Biochemist: Which surface of human SYDE2, a Rho GTPase-activating protein, does this nanobody cover?

The target sequence is: IDAFRHYSFSDQPKCSQYISGLMSVHFYGAEDLKPPRIDSKDVFCAIQVDSVNKARTALLTCRTTFLDMDHTFNIEIENAQHLKLVVFSWEPTPRKNRVCCHGTVVLPTLFRVTKTHQLA

The starting nanobody is: QVQLVESGGGMVQPGGSLRLSCAASGFTFSSYWMSWVRRAPGKGPEWVSGIYSGGSETMYADSVKGRFTISRDNAKNTLYLQMNSLKPEDTALYYCAKEYTEGNYYFLDWGQGTQVTVSS

Predicted structure:
């Protein structure tokens, strides 16, 4: 399994320019997940752009500390500077009007920005 | 201040159809992905379906794939769930949920729910 490459997010909210358009983000998986239980665990992956949730996967069953997947997020962005990928476990609390999922954050994350809709 | 008001539930025979609606206010609806979560009697919350903020992609739990269709109208701040081929197992309180993250946690804000009962 190719490991994540770590991309260091410096204090770089001021990348020299903002990005707009269609962005394809290819996600291969995660390592060192810390599920609350050892048995099976429902997880999902979310992608955030400038701290705003843009996309997520459906729930996947994960029985180990690894998640091996090949998923492409296709998202529309406007004036974006930061991309963050997070793996969350689905852990709804028994409290009626609240669900609090415990997430495993993969930071920094190496990614490739691809404009896939430019030729339409 | 976040308000989510579900409607459209009711009693229906197996094989029937219902369309749920959710009116959203108190936040920028078009910036958030949205989902439906259901709670069957005596069970914890089960994630049912989700839709990206722009409506470009949809996601479903395996138990409802092919029978349920999620959609949204960002101009009307409304989320929908079309439920076809309903089964007794679909009996539950259905919630419209705004999903968001804060730090390493994932939260769902949801409304009061609308009851769906499938029985002969």
């Amino acid at each position: 399994i190719d490991a994540f490459r770590h991309y260091s997010f410096s204090d770089q909210p001021k990348c020299s320019q903002y990005i707009s358009g269609l962005m394809s983000v290819h996600f291969y998986g995660a390592e060192d997940l810390k599920p609350p239980r050892i048995d099976s665990k429902d997880v999902f992956c979310a992608i955030q752009v400038d701290s705003v949730n843009k996309a997520r996967t459906a729930l996947l069953t994960c029985r180990t500390t690894f998640l091996d997947m090949d998923h492409t997020f296709n998202i529309e962005i406007e004036n974006a500077q930061h991309l963050k990928l997070v793996v969350f476990s689905w852990e709804p609390t028994p409290r009626k009007n609240r669900v609090c999922c415990h997430g495993t954050v993969v930071l920094p994350t190496l990614f490739r920005v691809t404009k896939t809709h430019q030729l339409a | 201040q976040v308000q989510l008001v579900e409607s459209g539930g009711g009693m229906v025979q197996p094989g029937g159809s219902l369309r749920l609606s959710c009116a959203a206010s108190g936040f920028t609806f078009s910036s958030y992905w949205m989902s439906w979560v259901r709670r069957a009697p005596g069970k914890g919350p089960e994630w049912v379906s989700g839709i990206y903020s722009g409506g470009s992609e949809t996601m479903y739990a395996d138990s409802v794939k092919g029978r349920f269709t999620i959609s949204r109208d960002n101009a009307k701040n409304t989320l929908y769930l079309q439920m076809n081929s309903l089964k007794p197992e679909d009996t539950a309180l259905y919630y419209c949920a705004k999903e968001y993250t804060e730090g390493n946690y994932y939260f769902l804000d949801w409304g009061q729910g609308t009851q769906v009962t499938v029985s002969s």

Structural biologist: The modelled site spans several strands and adjoining loops, mainly target residues 44 to 59 and 88 to 103, although the starting nanobody has no reliable placement. All structures and binding effects here come from computation, not from experiment. Numbering is sequential along each chain, with no antibody scheme.

Biochemist: The first round is Tyr105→Val, in the binder's CDR3. What happens?

Structural biologist: Predicted binding is about the same, so the start remains the working design. The small valine only grazes target Phe88, Cys100, Cys101 and His102, perhaps too lightly to anchor the loop.

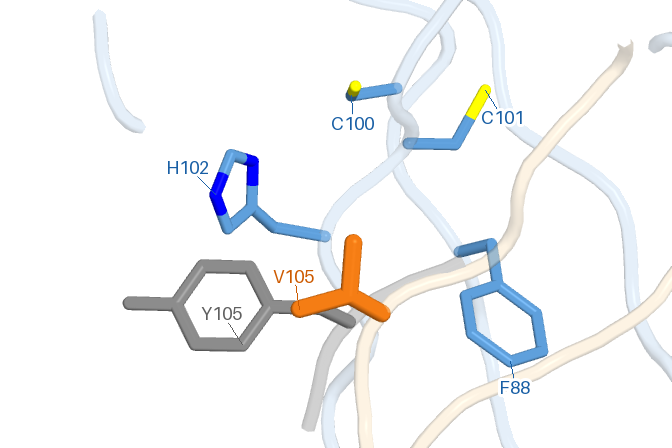
Tyr105→Val, with the old side chain in gray, the new one in orange and target Phe88, Cys100, Cys101 and His102 in blue. In every panel, a dashed line is a polar contact in that particular model; the text follows the consensus of the predictions, so the two can differ.

Biochemist: And Tyr105→Leu?

Structural biologist: It performs much like the start in silico, and tyrosine stays. The binder still lacks a dependable placement, so a longer aliphatic side chain alone seems insufficient.

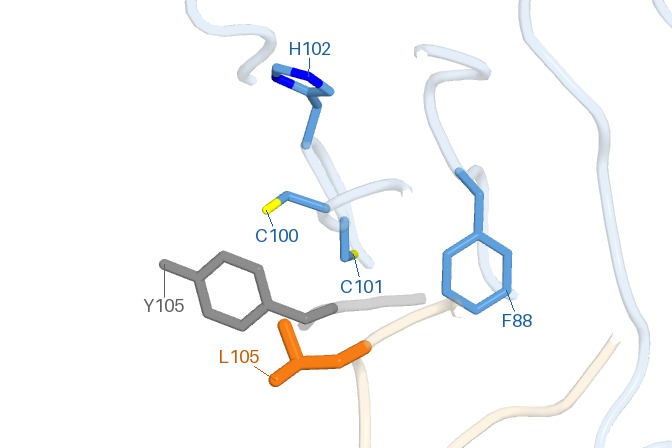
Tyr105→Leu, shown with target Phe88, Cys100, Cys101 and His102.

Biochemist: What about Tyr105→Ile?

Structural biologist: That is predicted to strengthen binding greatly, and it enters the working design. The nanobody now adopts a defined pose, with Ile105 resting against target Cys100 and His102. Isoleucine branches at the beta carbon like valine, which favors an extended backbone, but is as large as leucine. The site may need both shape and reach.

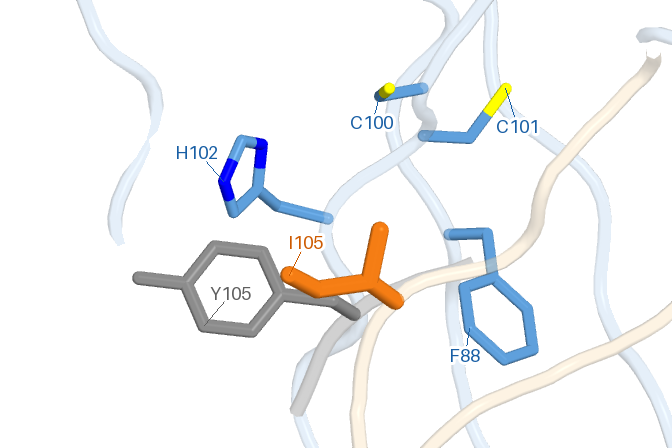
Tyr105→Ile, shown with target Phe88, Cys100, Cys101 and His102.

Biochemist: How does Ile105→Gln compare?

Structural biologist: It underperforms badly in silico, so Ile105 stays. The defined pose is lost, along with the packing against target Cys100 and His102. A flexible polar amide is probably a poor substitute for a compact hydrophobic group there.

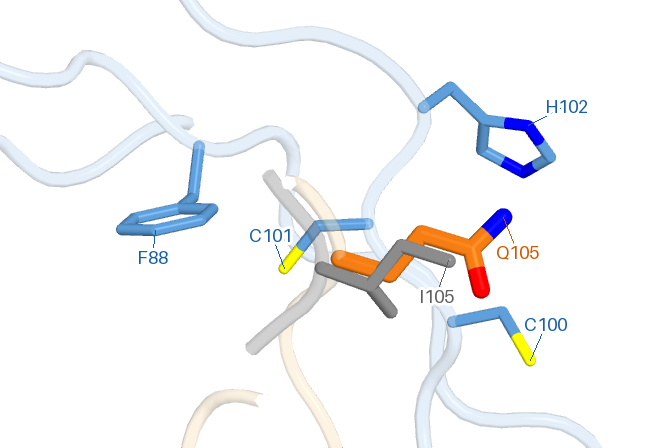
Ile105→Gln, shown with target Phe88, Cys100, Cys101 and His102.

Biochemist: Further along CDR3, what does Leu108→Trp do?

Structural biologist: It is predicted to weaken binding sharply and is dropped. Leu108 lies against target Trp90 and makes a backbone hydrogen bond with target Val99. With tryptophan the binder cannot be placed with confidence, which suggests the indole is too bulky.

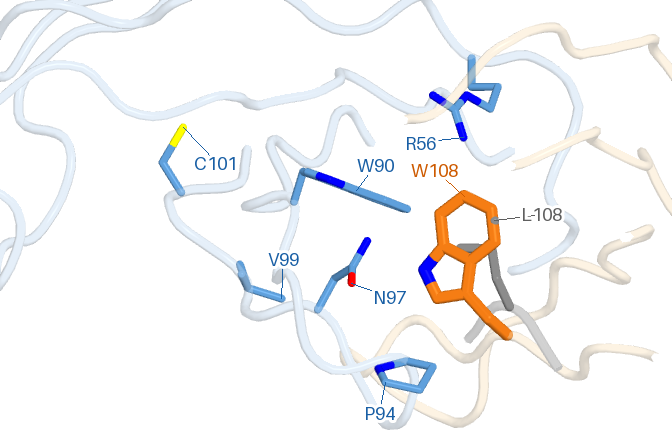
Leu108→Trp, with target residues including Arg56, Trp90, Val99 and Cys101.

Biochemist: And Leu108→Phe?

Structural biologist: This change outperforms the working design in silico and is carried forward. Phe108 keeps leucine's contacts and also reaches target Phe44 and Cys101, so its flat ring seems to fill this aromatic patch better. Elsewhere, binder Ser35 gains a hydrogen bond to target Arg56 and binder Val37 meets target Trp90, while binder Trp110 loses a hydrogen bond to target Asn97.

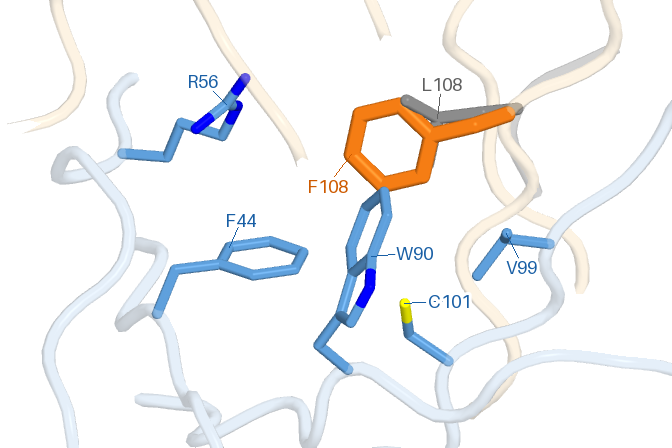
Leu108→Phe, with target Phe44, Arg56, Trp90, Val99 and Cys101.

Biochemist: In CDR2, what comes of Met59→Trp?

Structural biologist: Modelled binding hardly moves, and methionine remains. Met59 lies along target Arg56, Thr57 and Ala58. Tryptophan gives up Thr57 and hydrogen bonds to the Arg56 backbone, but binder Ser35 and Tyr52 lose their hydrogen bonds to that residue. The gains and losses may simply cancel.

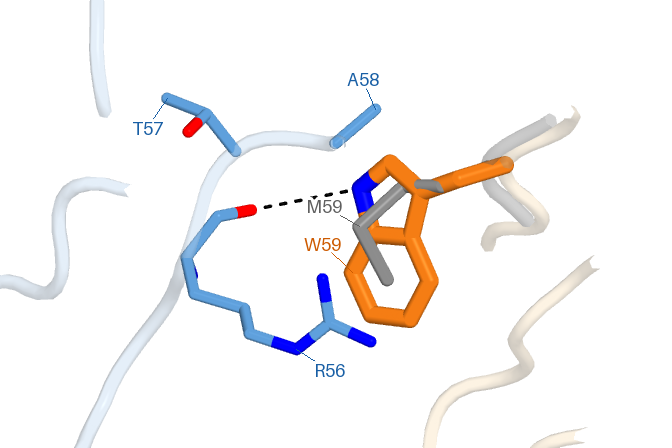
Met59→Trp, with target Arg56, Thr57 and Ala58.

Biochemist: Back in CDR3, how does Phe107→Val fare?

Structural biologist: It comes out about level in silico, so the working design keeps Phe107. The ring touches target Arg98 and Cys100, whereas valine reaches only Arg98. A new salt bridge from binder Glu102 to that arginine may offset the lost packing.

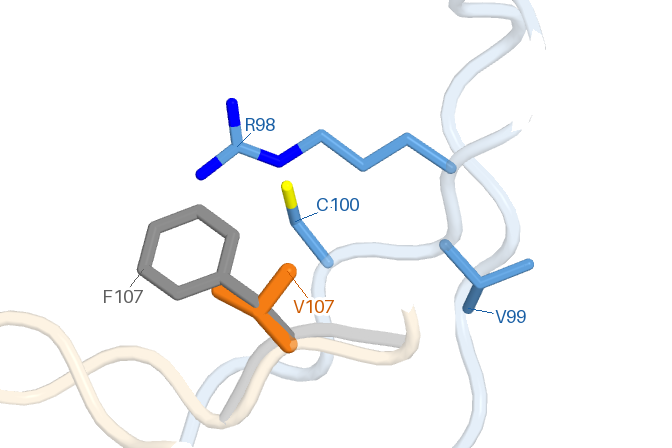
Phe107→Val, with target Arg98, Val99 and Cys100.

Biochemist: This round pairs changes in CDR2, Gly50→Ser/Met59→Leu. What is the result?

Structural biologist: Together they are predicted to strengthen binding, and both join the working design. Gly50 only brushes target Arg56, while the serine hydroxyl hydrogen bonds to it, and the bond from binder Ser35 disappears. Leu59 still leans on Arg56 but leaves target Thr57 and Ala58. The pair may hold the arginine more snugly, though neither change can be credited alone.

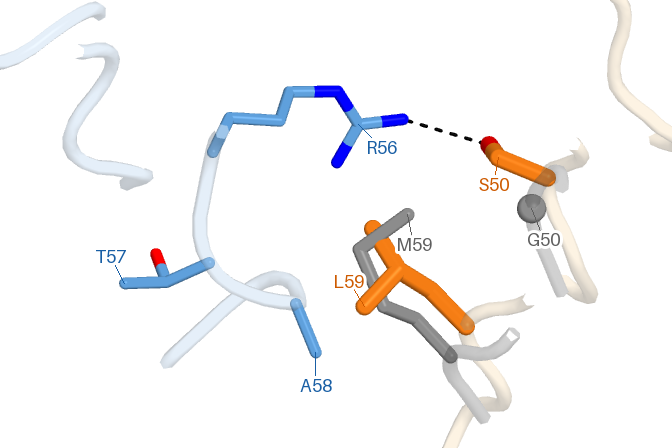
Gly50→Ser/Met59→Leu, with target Arg56, Thr57 and Ala58.

Biochemist: On that background, what about Phe108→Trp?

Structural biologist: It underperforms by a wide margin in silico, and Phe108 stays. Tryptophan still touches target Phe44 and Trp90, but trades Cys101 for Arg56, and its backbone bonds to target Arg95 instead of Val99. The pose shifts, breaking the backbone bond between binder Asn104 and target Gly103. The larger ring seems to push CDR3 out of register with the target strand.

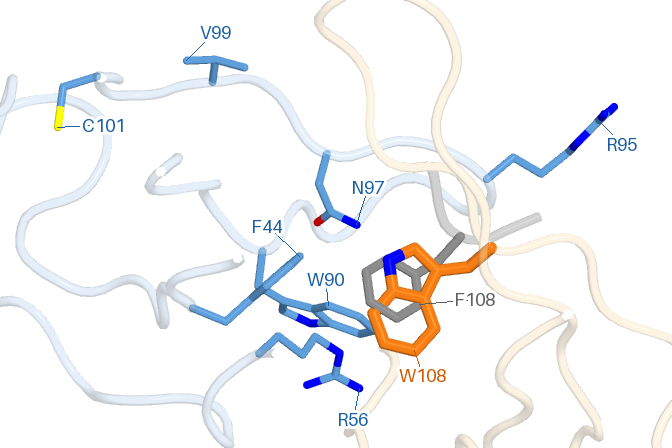
Phe108→Trp, with target residues including Phe44, Trp90, Arg95 and Val99.

Biochemist: What follows from Glu99→Gln in the binder's CDR3?

Structural biologist: Binding is predicted to weaken severely, so glutamate is retained. Glu99 forms a salt bridge with target Arg56. Glutamine is similar in size but neutral, and leaves no trustworthy pose, which points to the charge as the important feature.

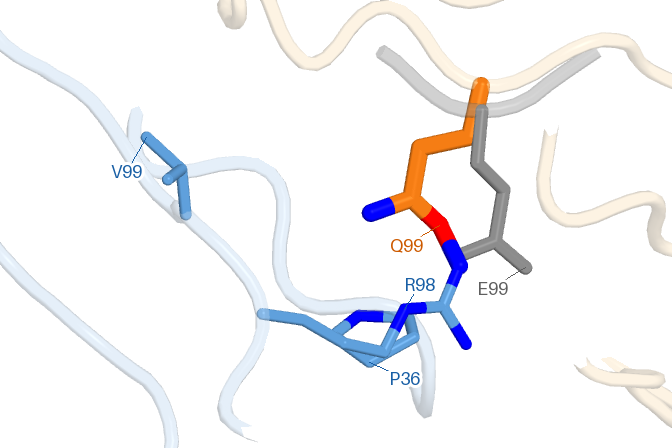
Glu99→Gln, with the old binder laid onto the new pose and target Pro36, Arg98 and Val99 drawn.

Biochemist: And Trp33→Lys, in CDR1?

Structural biologist: In silico it underperforms heavily and is set aside. Trp33 sits against target Ala55 and Arg56, while the lysine variant has no convincing placement. Lysine removes a broad aromatic face and would bring positive charge near the arginine, and either could be responsible.

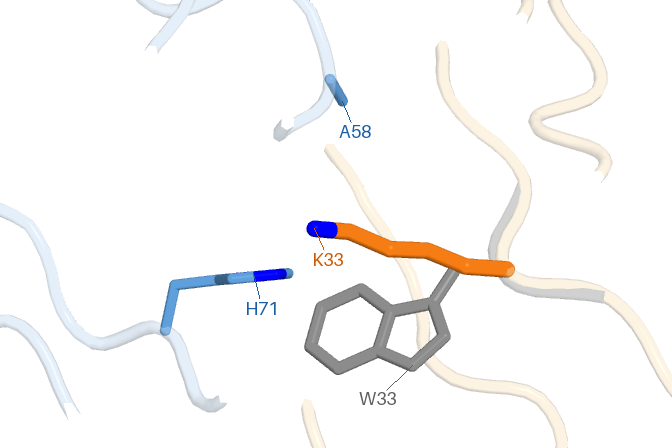
Trp33→Lys, with the old binder laid onto the new pose and target Ala58 and His71 drawn.

Biochemist: How about Leu59→Met/Tyr100→Asp, across CDR2 and CDR3?

Structural biologist: The pair is predicted to weaken binding greatly, and neither is kept. Met59 touches target Arg56, as leucine does. Binder Tyr100 hydrogen bonds to target Arg98, but aspartate finds no stable partner despite its complementary charge. The hydrogen bonds from binder Pro45 to target Trp90 and binder Asn104 to target Gly103 also vanish.

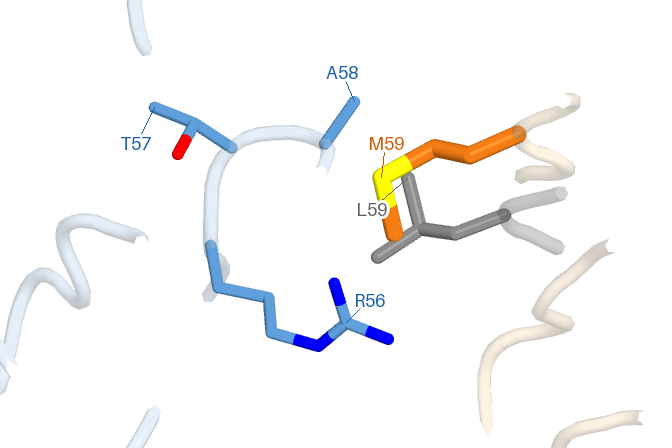
The Leu59→Met change of this pair, with target Arg56, Thr57 and Ala58.

Biochemist: And Leu59→Met/Tyr100→Val?

Structural biologist: This also underperforms markedly in silico, leaving the working design unchanged. Met59 contacts target Arg56 and Thr57, while Val100 lacks the bond to target Arg98 and merely skims target Asn53. The pose shifts, and the same Pro45 and Asn104 bonds go. Since earlier working designs tolerate methionine, losing tyrosine is the likelier cause in both rounds, but neither isolates it.

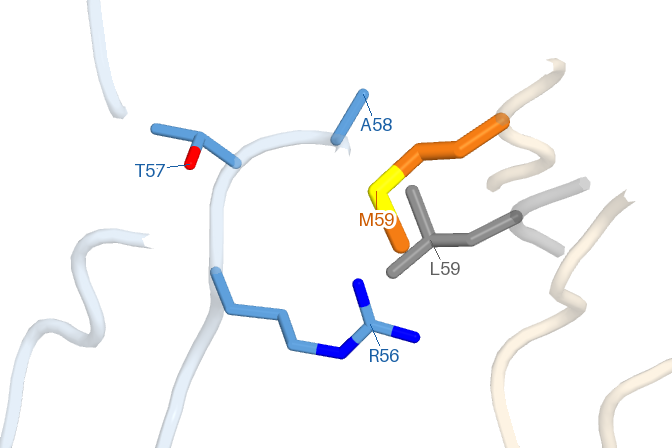
Leu59→Met from this round, with target Arg56, Thr57 and Ala58.

Biochemist: Which design is best overall?

Structural biologist: The one carrying Gly50→Ser/Met59→Leu/Tyr105→Ile/Leu108→Phe. It far outperforms the start in silico, and its interface is predicted with confidence.

Its sequence is: QVQLVESGGGMVQPGGSLRLSCAASGFTFSSYWMSWVRRAPGKGPEWVSSIYSGGSETLYADSVKGRFTISRDNAKNTLYLQMNSLKPEDTALYYCAKEYTEGNIYFFDWGQGTQVTVSS

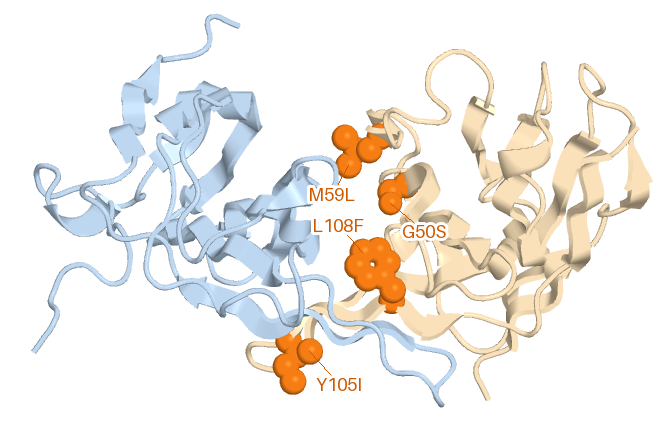
The whole final complex, with the target in pale blue, the binder in pale orange and side chains that differ from the start as orange spheres.

Biochemist: So what does this target want from a binder?

Structural biologist: The predictions favor a CDR3 that pairs with the target like an extra strand, the backbones of binder residues 104, 106, 108 and neighboring 110 bonding to target Gly103, Cys101, Val99 and Asn97. Along it, they prefer isoleucine at 105 and phenylalanine at 108, while framework Val37, Pro45 and Trp47 surround target Trp90.

Around target Arg56, they favor aromatic Trp33, negatively charged Glu99 and the Ser50/Leu59 pair. Target Arg98 is met by binder Tyr100, probably worth preserving, and Asp109. Binder positions 59 and 107 look more forgiving. The models argue against tryptophan at 108, glutamine at 105, lysine at 33 and removing the charge at 99.